Shaping a nanobody against the growth inhibitor PemK

The surface this nanobody covers on the bacterial growth inhibitor PemK is made mostly of loops, with short pieces of strand alongside. It mixes charged and polar side chains with small nonpolar patches and exposed backbone. Every structure and outcome described here comes from computational prediction, and none has been measured experimentally.

The target sequence is: MNRGELWTVSGGTDAQKPRPALIIQDDLFAASKSITLLPLTSQLTDAPLLRLTVEPGQLTGLERVSQIMVDKLTTVRRANVGQRMGRVDAKTMVAVEQSLAVFLGLGR

The starting nanobody is: EVQLVESGGGLVQAGGSLGLSCSASGLDFSLSSVGWYRQAPGKQREFVARIYTDGSTYYADTVKGRFTISRDNAKNTVYLQMNSLKPEDTAVYYCSSPDEDFERYWGQGTLVTVSS

The predicted pose of the binder on its target:
Amino acid sequence: MNRGELWTVSGGTDAQKPRPALIIQDDLFAASKSITLLPLTSQLTDAPLLRLTVEPGQLTGLERVSQIMVDKLTTVRRANVGQRMGRVDAKTMVAVEQSLAVFLGLGR
Amino acid sequence: EVQLVESGGGLVQAGGSLGLSCSASGLDFSLSSVGWYRQAPGKQREFVARIYTDGSTYYADTVKGRFTISRDNAKNTVYLQMNSLKPEDTAVYYCSSPDEDFERYWGQGTLVTVSS
Repeated sequence: MNRGELWTVSGGTDAQKPRPALIIQDDLFAASKSITLLPLTSQLTDAPLLRLTVEPGQLTGLERVSQIMVDKLTTVRRANVGQRMGRVDAKTMVAVEQSLAVFLGLGR
Repeated sequence: EVQLVESGGGLVQAGGSLGLSCSASGLDFSLSSVGWYRQAPGKQREFVARIYTDGSTYYADTVKGRFTISRDNAKNTVYLQMNSLKPEDTAVYYCSSPDEDFERYWGQGTLVTVSS
């Protein structure tokens, strides 16, 4: 599991079914038993600071237009991370990092 | 309730052509990738073709150049045009797509038989 990859994740409080999630922790921590990630949704909302759109395609492995939920930063056990779907592009990662910094109050 | 319905299957001679369609209710194909899969007797289900929301396509090597996937979002329908059919293309053909909760749905399938 590497930063910027999309993986299926199960066992969340709001969902019993596997959902796509973006790995956000640095690769230095790739061996951790805890995985920090941002879940994705396909129930689209117009909230550009907190919802970043990701298109389906071969790179992402997504099959629906989806949004990264920047305000739902979550840590799960490695055992709850399922299969690799793909990855997001570098432009998307920059946007995610900038939105996270704003959301978390970093760089003030 | 989500339902996917395939149609257009039948018997066709080798070298012939056949068009399949997949219509959905309860699921908006304009927001979803749609895939065609097939299962021949005694074999595992295999991928055939996929069309993404931007109109880009991806084909299995065994059908590339002979099959064309397309979509009509106004009709909430996806098509598979099959040309230059071979006996090896004989299978039950399924369409599949996920909904807004990432739940994957399958149709009941349509049988395509290609005779020599």

Residues are numbered sequentially along each chain, without an antibody numbering scheme. The binder's CDR1 loop lies along target residues Glu63 to Val65, and CDR2 covers target Pro56 to Gln58 while also reaching Glu63 and Val65. CDR3 stretches from target Glu63 and Arg64 across Thr41 to Gln43 and on to Lys17, Arg19 and Pro20. Each trial makes one replacement in the incumbent, the best design so far, and is compared with it.

Trial 1 makes p.Asp101Asn in CDR3, and predicted affinity is about the same. Binder Asp101 hydrogen-bonds to target Gln43 and, through its backbone, to target Arg19. Asparagine, similar in size but neutral, keeps only the Gln43 bond. Nearby, binder Phe102 gains contact with target Leu40, while binder Pro98 and Asp99 give up contacts with target Arg64. The negative charge at 101 appears dispensable, but the starting design remains the incumbent.

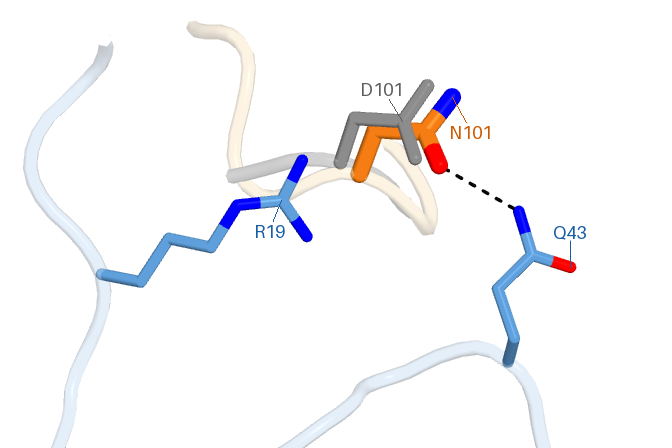
The p.Asp101Asn replacement beside target Arg19 and Gln43, with the old side chain in gray, the new one in orange and target residues in blue. Each close-up shows one of several predicted models, with close polar atoms joined by dashes; a bond that most other predictions lack is treated as absent in the text.

Trial 2 tests p.Glu100Thr, also in CDR3, and computed binding goes down. Binder Glu100 rests against target Gln43. Threonine loses that contact and instead forms a backbone hydrogen bond to target Ser42. Its short, branched side chain probably lacks the reach to lie along Gln43, and the new bond does not seem to compensate. Glu100 stays.

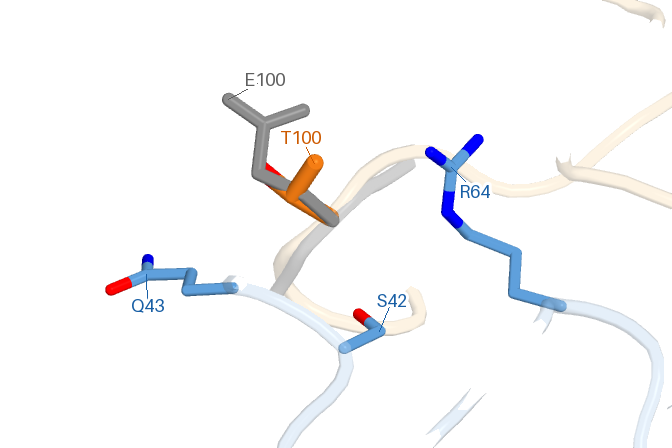
The p.Glu100Thr replacement with target Ser42, Gln43 and Arg64.

In trial 3, p.Thr53His in CDR2 comes out ahead in the prediction. Binder Thr53 packs against target Pro56 and Val65. Histidine keeps both contacts and adds a hydrogen bond to target Glu55, plausibly because its ring offers a flat packing face together with a nitrogen that can donate to a carboxylate. Binder Tyr52 also gains a hydrogen bond to target Gln58, and binder Arg50 and Phe102 pack more extensively, although binder Leu31 and Asp99 lose backbone bonds. The His53 design becomes the incumbent.

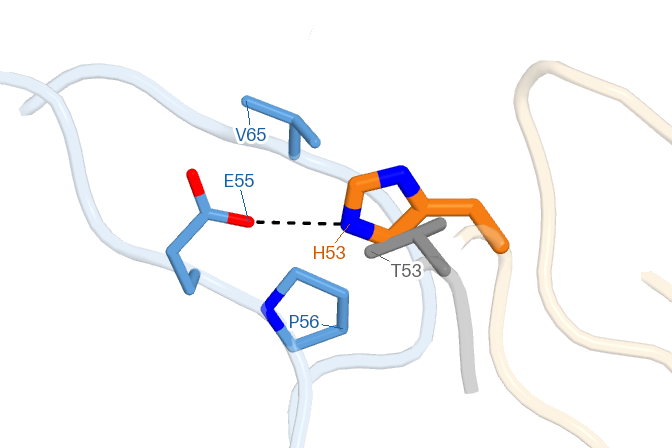
The p.Thr53His replacement with target Glu55, Pro56 and Val65.

Trial 4 brings p.Asp101Tyr to CDR3, and the variant is predicted to bind better. In the incumbent, binder Asp101 only hydrogen-bonds to target Gln43, whereas tyrosine both bonds to it and packs against it. Since asparagine made no difference here, the added ring surface is a likelier explanation than the removal of charge. Binder Leu31 also settles against target Leu44 and Val65 and recovers its backbone bond to Val65, while binder Ser32 and Pro98 each lose a contact with target Arg64. Tyr101 is carried forward alongside His53.

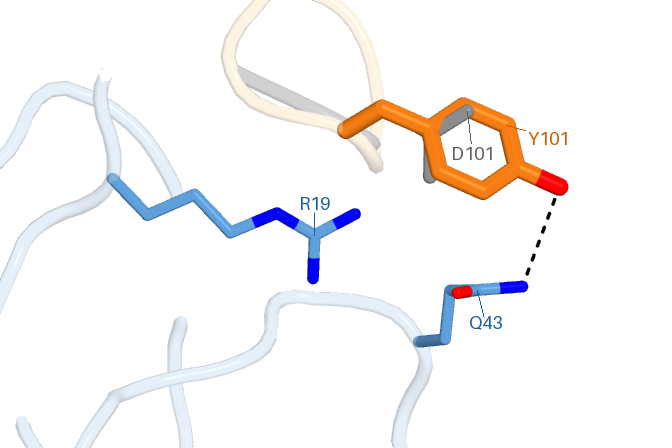
The p.Asp101Tyr replacement with target Arg19 and Gln43.

With p.Arg104Pro in trial 5, computed binding goes down sharply. Binder Arg104, late in CDR3, forms a salt bridge with target Glu63, and proline makes no lasting contact with the target. A regained backbone bond from binder Pro98 to target Arg64 is little compensation. Losing the charge pair is the likely cause, though proline's restricted backbone may also strain the loop. The incumbent keeps Arg104.

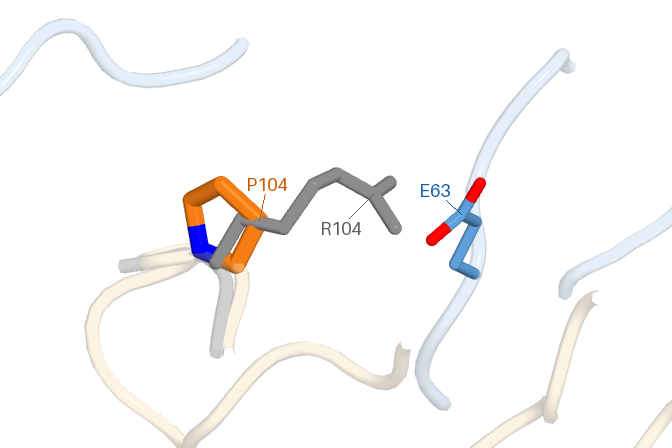
The p.Arg104Pro replacement with target Glu63.

Trial 6 places p.Ser32Tyr in CDR1, and predicted affinity is far lower. Binder Ser32 hydrogen-bonds to target Arg64. With tyrosine, the prediction cannot place the nanobody on the target with confidence, so there are no new contacts to interpret. One reasonable inference is that CDR1 runs too close to the target here to admit a large ring. Ser32 is retained.

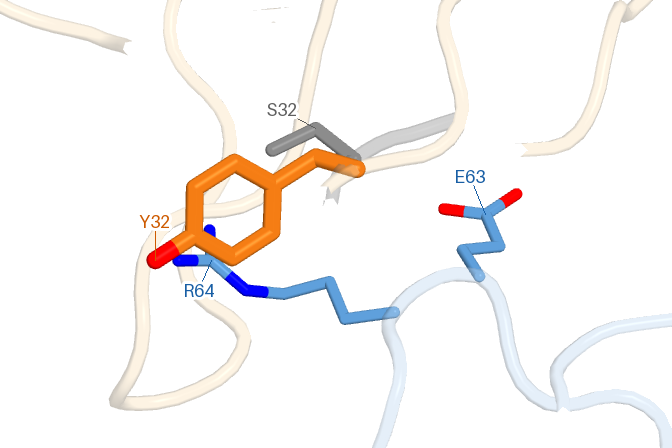
The p.Ser32Tyr replacement with target Glu63 and Arg64.

Trial 7 introduces p.Glu100Gln in CDR3, and computed binding is essentially unchanged. Binder Glu100 now lies against both Ser42 and Gln43 of the target, and glutamine keeps the Gln43 contact. Set beside the threonine result, this suggests that length and shape matter more than charge at this position. The incumbent stands.

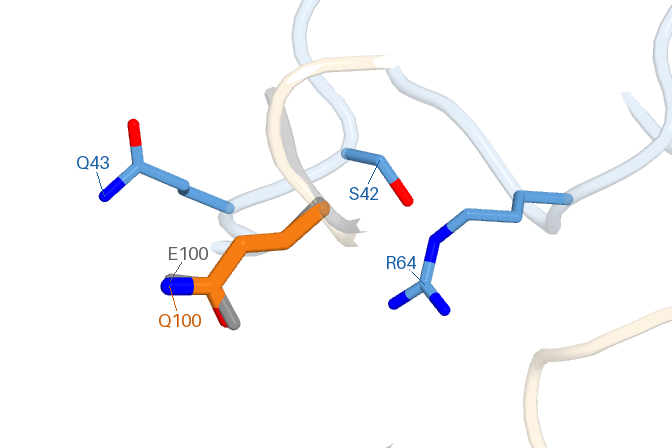
The p.Glu100Gln replacement with target Ser42, Gln43 and Arg64.

In trial 8, the CDR3 replacement p.Pro98Leu is computed to be favorable. Binder Pro98 packs against target Glu63 and Arg64. Leucine does the same and also makes a backbone hydrogen bond to Arg64. Charged residues have nonpolar stretches of side chain, and leucine may fit against these well, while removing the proline ring may let the backbone settle more easily. Leu98 joins His53 and Tyr101 in the incumbent.

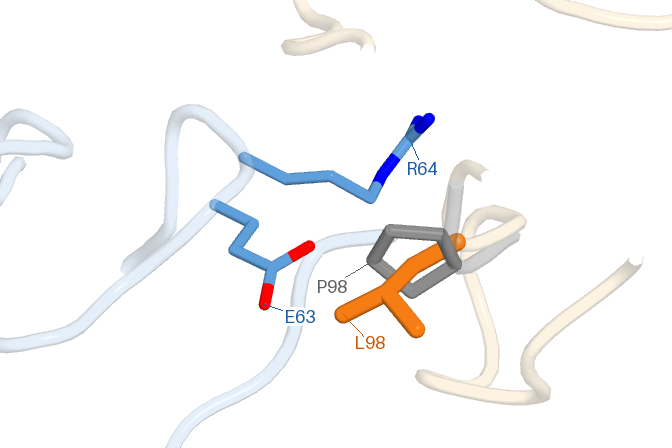
The p.Pro98Leu replacement with target Glu63 and Arg64.

Trial 9 makes p.Leu98Phe at the same position, and the design falls far behind in the prediction. Phenylalanine keeps leucine's packing against target Glu63 and Arg64 as well as the backbone bond, so its own contacts do not explain the drop. The differences lie in CDR1, where binder Leu31 stops packing against target Leu44 and Val65, and binder Ser32 and Ser33 rearrange their bonds around target Glu63 and Arg64. The larger ring may be nudging that loop out of place. Leu98 stays.

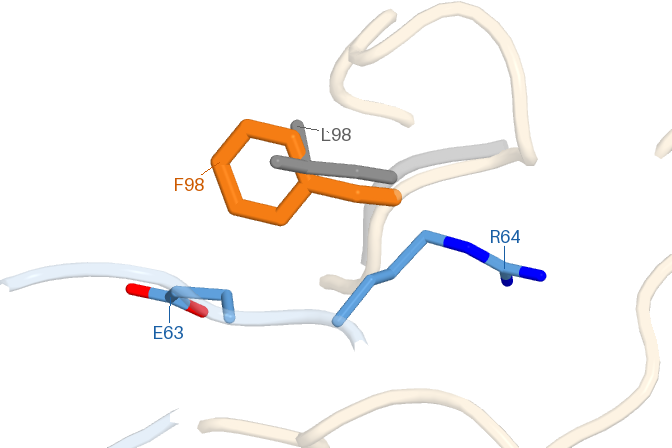
The p.Leu98Phe replacement with target Glu63 and Arg64.

For p.Phe102Met in trial 10, predicted affinity is much lower. Binder Phe102, in CDR3, sits against target Arg19, Pro20, Leu40, Thr41 and Ser42. Methionine reaches all of these but Leu40. In addition, binder Glu100 loses contact with target Ser42, and binder Tyr101 loses its bond to target Gln43. A flexible chain probably fills this site less well than a flat, rigid ring and gives its neighbors less support. Phe102 is kept.

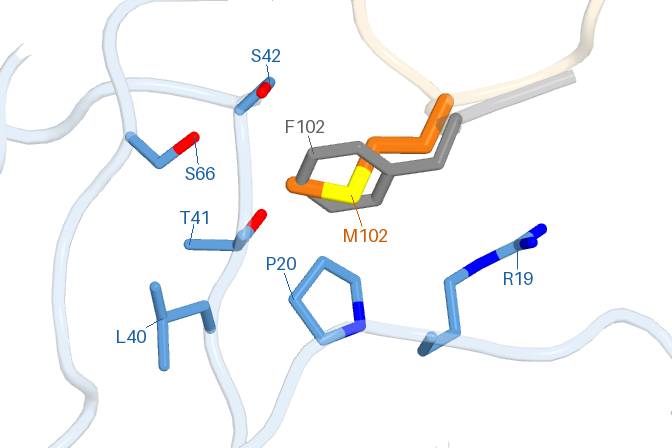
The p.Phe102Met replacement with target Arg19, Pro20, Leu40, Thr41, Ser42 and Ser66.

Trial 11 tries p.Leu98Gly in CDR3, which is predicted to bind far worse. Glycine preserves the backbone bond to target Arg64 but loses leucine's packing against target Glu63 and Arg64. Binder Leu31 also loses its hold on target Leu44 and Val65, including the backbone bond. With both glycine and phenylalanine faring poorly, position 98 seems to need a medium-sized side chain that fills the space without crowding CDR1. The incumbent is unchanged.

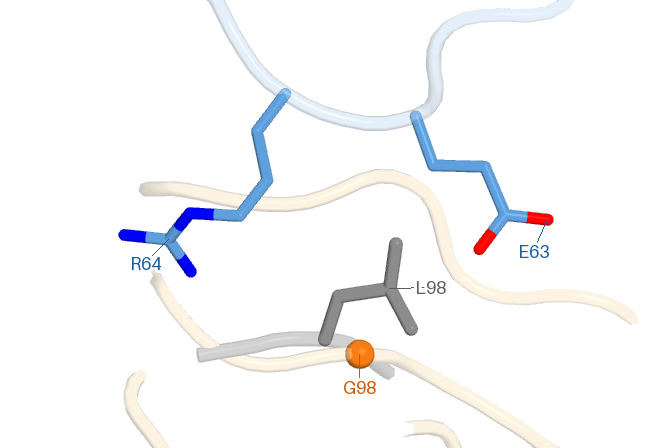
The p.Leu98Gly replacement with target Glu63 and Arg64.

In trial 12, p.Tyr52Arg in CDR2 is computed to be strongly unfavorable. Binder Tyr52 covers target Pro56 and Gly57 and hydrogen-bonds to target Gln58. Arginine still touches Pro56 and Gly57 but lacks the Gln58 bond. Contacts shift elsewhere too, with binder Ser33 and Arg50 each losing one to target Glu63. A ring probably suits this uncharged stretch of loop better, and another positive charge near binder Arg50 may be unwelcome. Tyr52 remains.

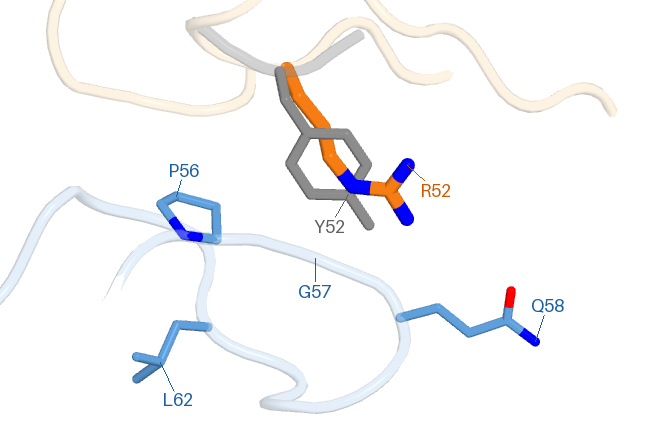
The p.Tyr52Arg replacement with target Pro56, Gly57, Gln58 and Leu62.

Trial 13 makes p.Tyr58Gly in CDR2, and computed binding goes down steeply. Binder Tyr58 lies against target Gln58, which glycine hardly reaches. Binder Tyr52 also loses its bond to that glutamine, and binder Arg50 no longer packs against target Glu63. The tyrosine may therefore help position the surrounding side chains, and glycine could also loosen the binder's backbone. Tyr58 is retained.

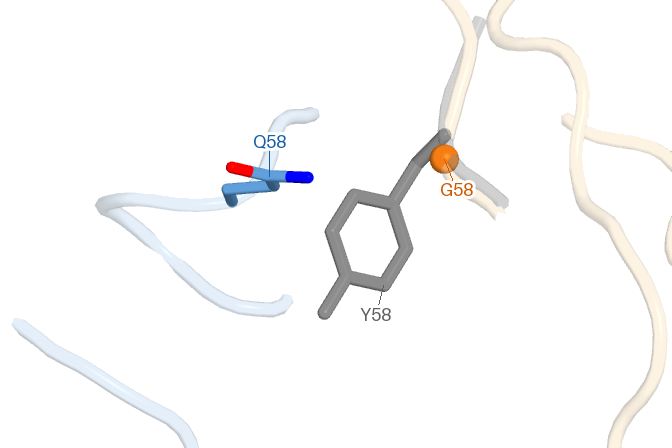
The p.Tyr58Gly replacement with target Gln58.

With p.Arg50Tyr in trial 14, the design comes out far behind in the prediction. Binder Arg50, in CDR2, packs against target Glu63 and forms a salt bridge with it. The tyrosine variant yields no reliable binding arrangement, so the cause can only be inferred: a bulky neutral ring cannot replace the charge pairing. Together with the Arg104 result, this points to target Glu63 as an anchor. Arg50 stays.

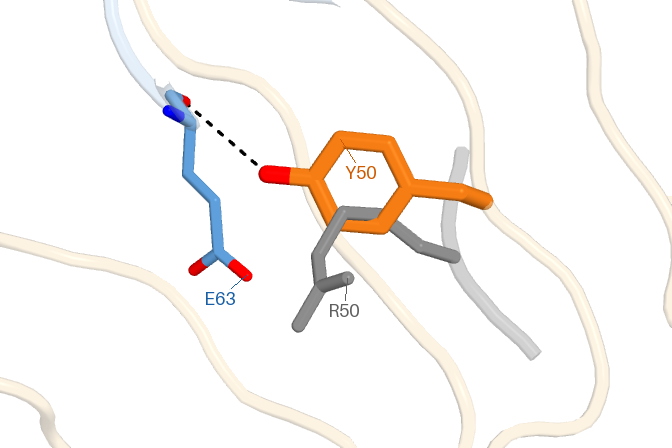
The p.Arg50Tyr replacement with target Glu63.

Trial 15 reverses a CDR3 charge with p.Glu103Lys, and predicted affinity holds about level. Binder Glu103 packs against target Lys17 and forms a salt bridge with it, while lysine has no persistent target contact. This pair apparently contributes little, perhaps because it is exposed to water and the flexible lysines can move apart. The incumbent keeps Glu103.

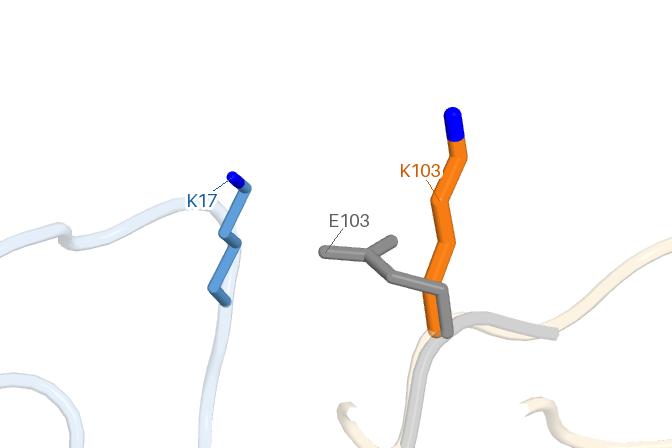
The p.Glu103Lys replacement with target Lys17.

In trial 16, p.Ser33Leu in CDR1 is predicted to bind worse. Binder Ser33 packs against target Glu63 and bonds to its backbone through both its own backbone and its hydroxyl. Leucine keeps the packing and the backbone pairing but has no hydroxyl. Binder Arg50 also loses its salt bridge and packing with Glu63, and binder Ser32 loses its bond to target Arg64. The extra bulk likely disturbs this polar network, and Ser33 is kept.

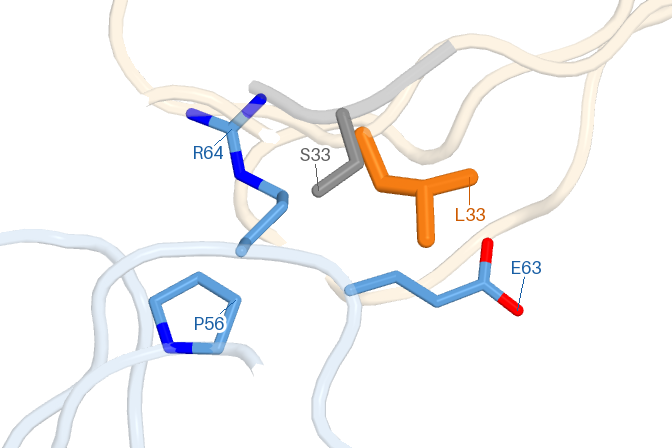
The p.Ser33Leu replacement with target Pro56, Glu63 and Arg64.

Trial 17 applies p.Glu103Gln to CDR3, and the prediction is roughly a tie. Glutamine still rests against target Lys17 but cannot form glutamate's salt bridge. Negative, positive and neutral side chains all fare alike here, which supports the inference that this charge pair matters little. The incumbent stands.

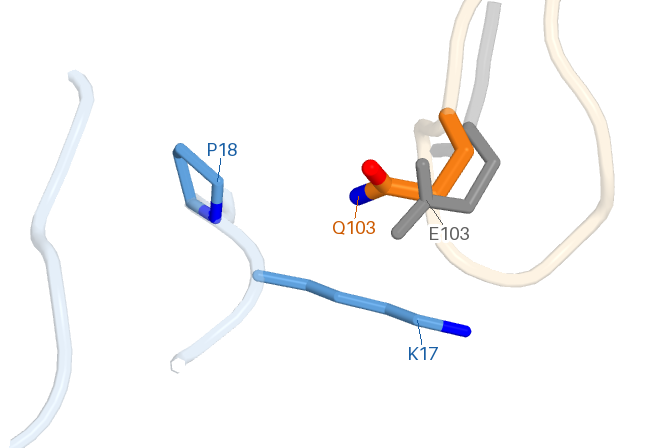
The p.Glu103Gln replacement with target Lys17 and Pro18.

For p.Phe102Tyr in trial 18, computed binding shows no clear change. Tyrosine keeps the CDR3 phenylalanine's packing against target Pro20, Leu40, Thr41 and Ser42, but loses contact with Arg19. It adds hydrogen bonds to target Ser66 and to the backbone of Thr41 and Ser42. These may only repay the cost of taking a hydroxyl out of water, leaving the shared ring as the important feature. Phe102 stays.

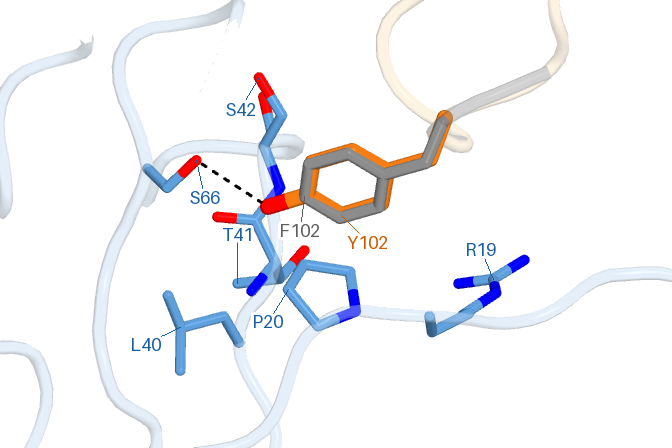
The p.Phe102Tyr replacement with target Arg19, Pro20, Leu40, Thr41, Ser42 and Ser66.

Trial 19 makes p.Phe102Ser, and predicted affinity is far lower. Serine keeps none of phenylalanine's packing in this CDR3 position, and binder Tyr101 loses its bond to target Gln43, as it does with methionine at 102. Both aromatic residues are tolerated and both nonaromatic ones fare poorly, so the site seems to call for a ring. The incumbent keeps Phe102.

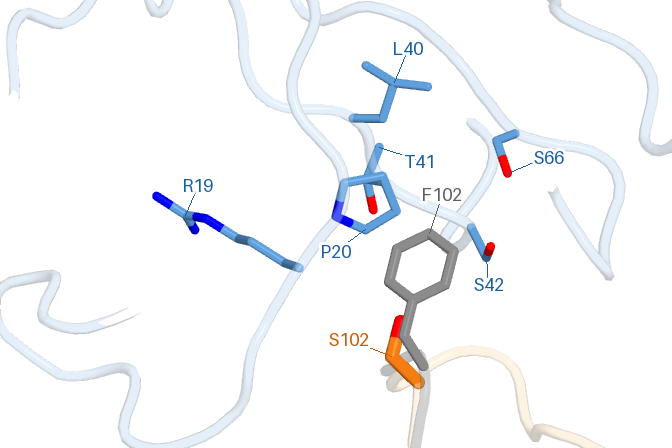
The p.Phe102Ser replacement with target Arg19, Pro20, Leu40, Thr41, Ser42 and Ser66.

The best design overall carries p.Thr53His, p.Pro98Leu and p.Asp101Tyr. It is predicted to bind far better than the starting nanobody, and its interface is modelled with confidence.

Its sequence is: EVQLVESGGGLVQAGGSLGLSCSASGLDFSLSSVGWYRQAPGKQREFVARIYHDGSTYYADTVKGRFTISRDNAKNTVYLQMNSLKPEDTAVYYCSSLDEYFERYWGQGTLVTVSS

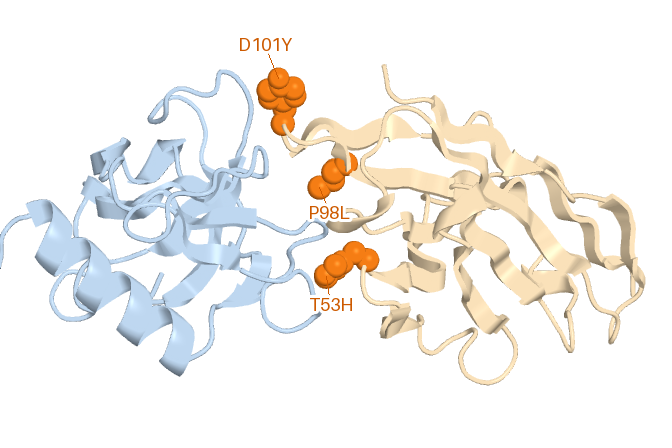
The whole final complex, with the target in pale blue, the binder in pale orange and the side chains that differ from the start as orange spheres.

The predictions favor a binder that surrounds target Glu63 and Arg64 with closely fitted side chains: arginines at binder positions 50 and 104 for charge pairing, small serines at 32 and 33 for hydrogen bonds, and a medium-sized leucine at 98 for packing. Across the rest of the surface they favor rings. These are phenylalanine or tyrosine at 102 against target Pro20 and Leu40 to Ser42, tyrosine at 101 against target Gln43, tyrosines at 52 and 58 around target Gln58, and histidine at 53 reaching target Glu55. Binder position 100 does best with a long polar side chain, while charge at 103 makes little predicted difference.

The predictions disfavor bulk at binder positions 32 and 33, too much or too little side chain at 98, loss of either arginine, and removal of the rings at 52, 58 or 102. Added polar contacts alone do not reliably raise computed binding, and the favored replacements keep their existing packing while adding to it or bonding alongside it.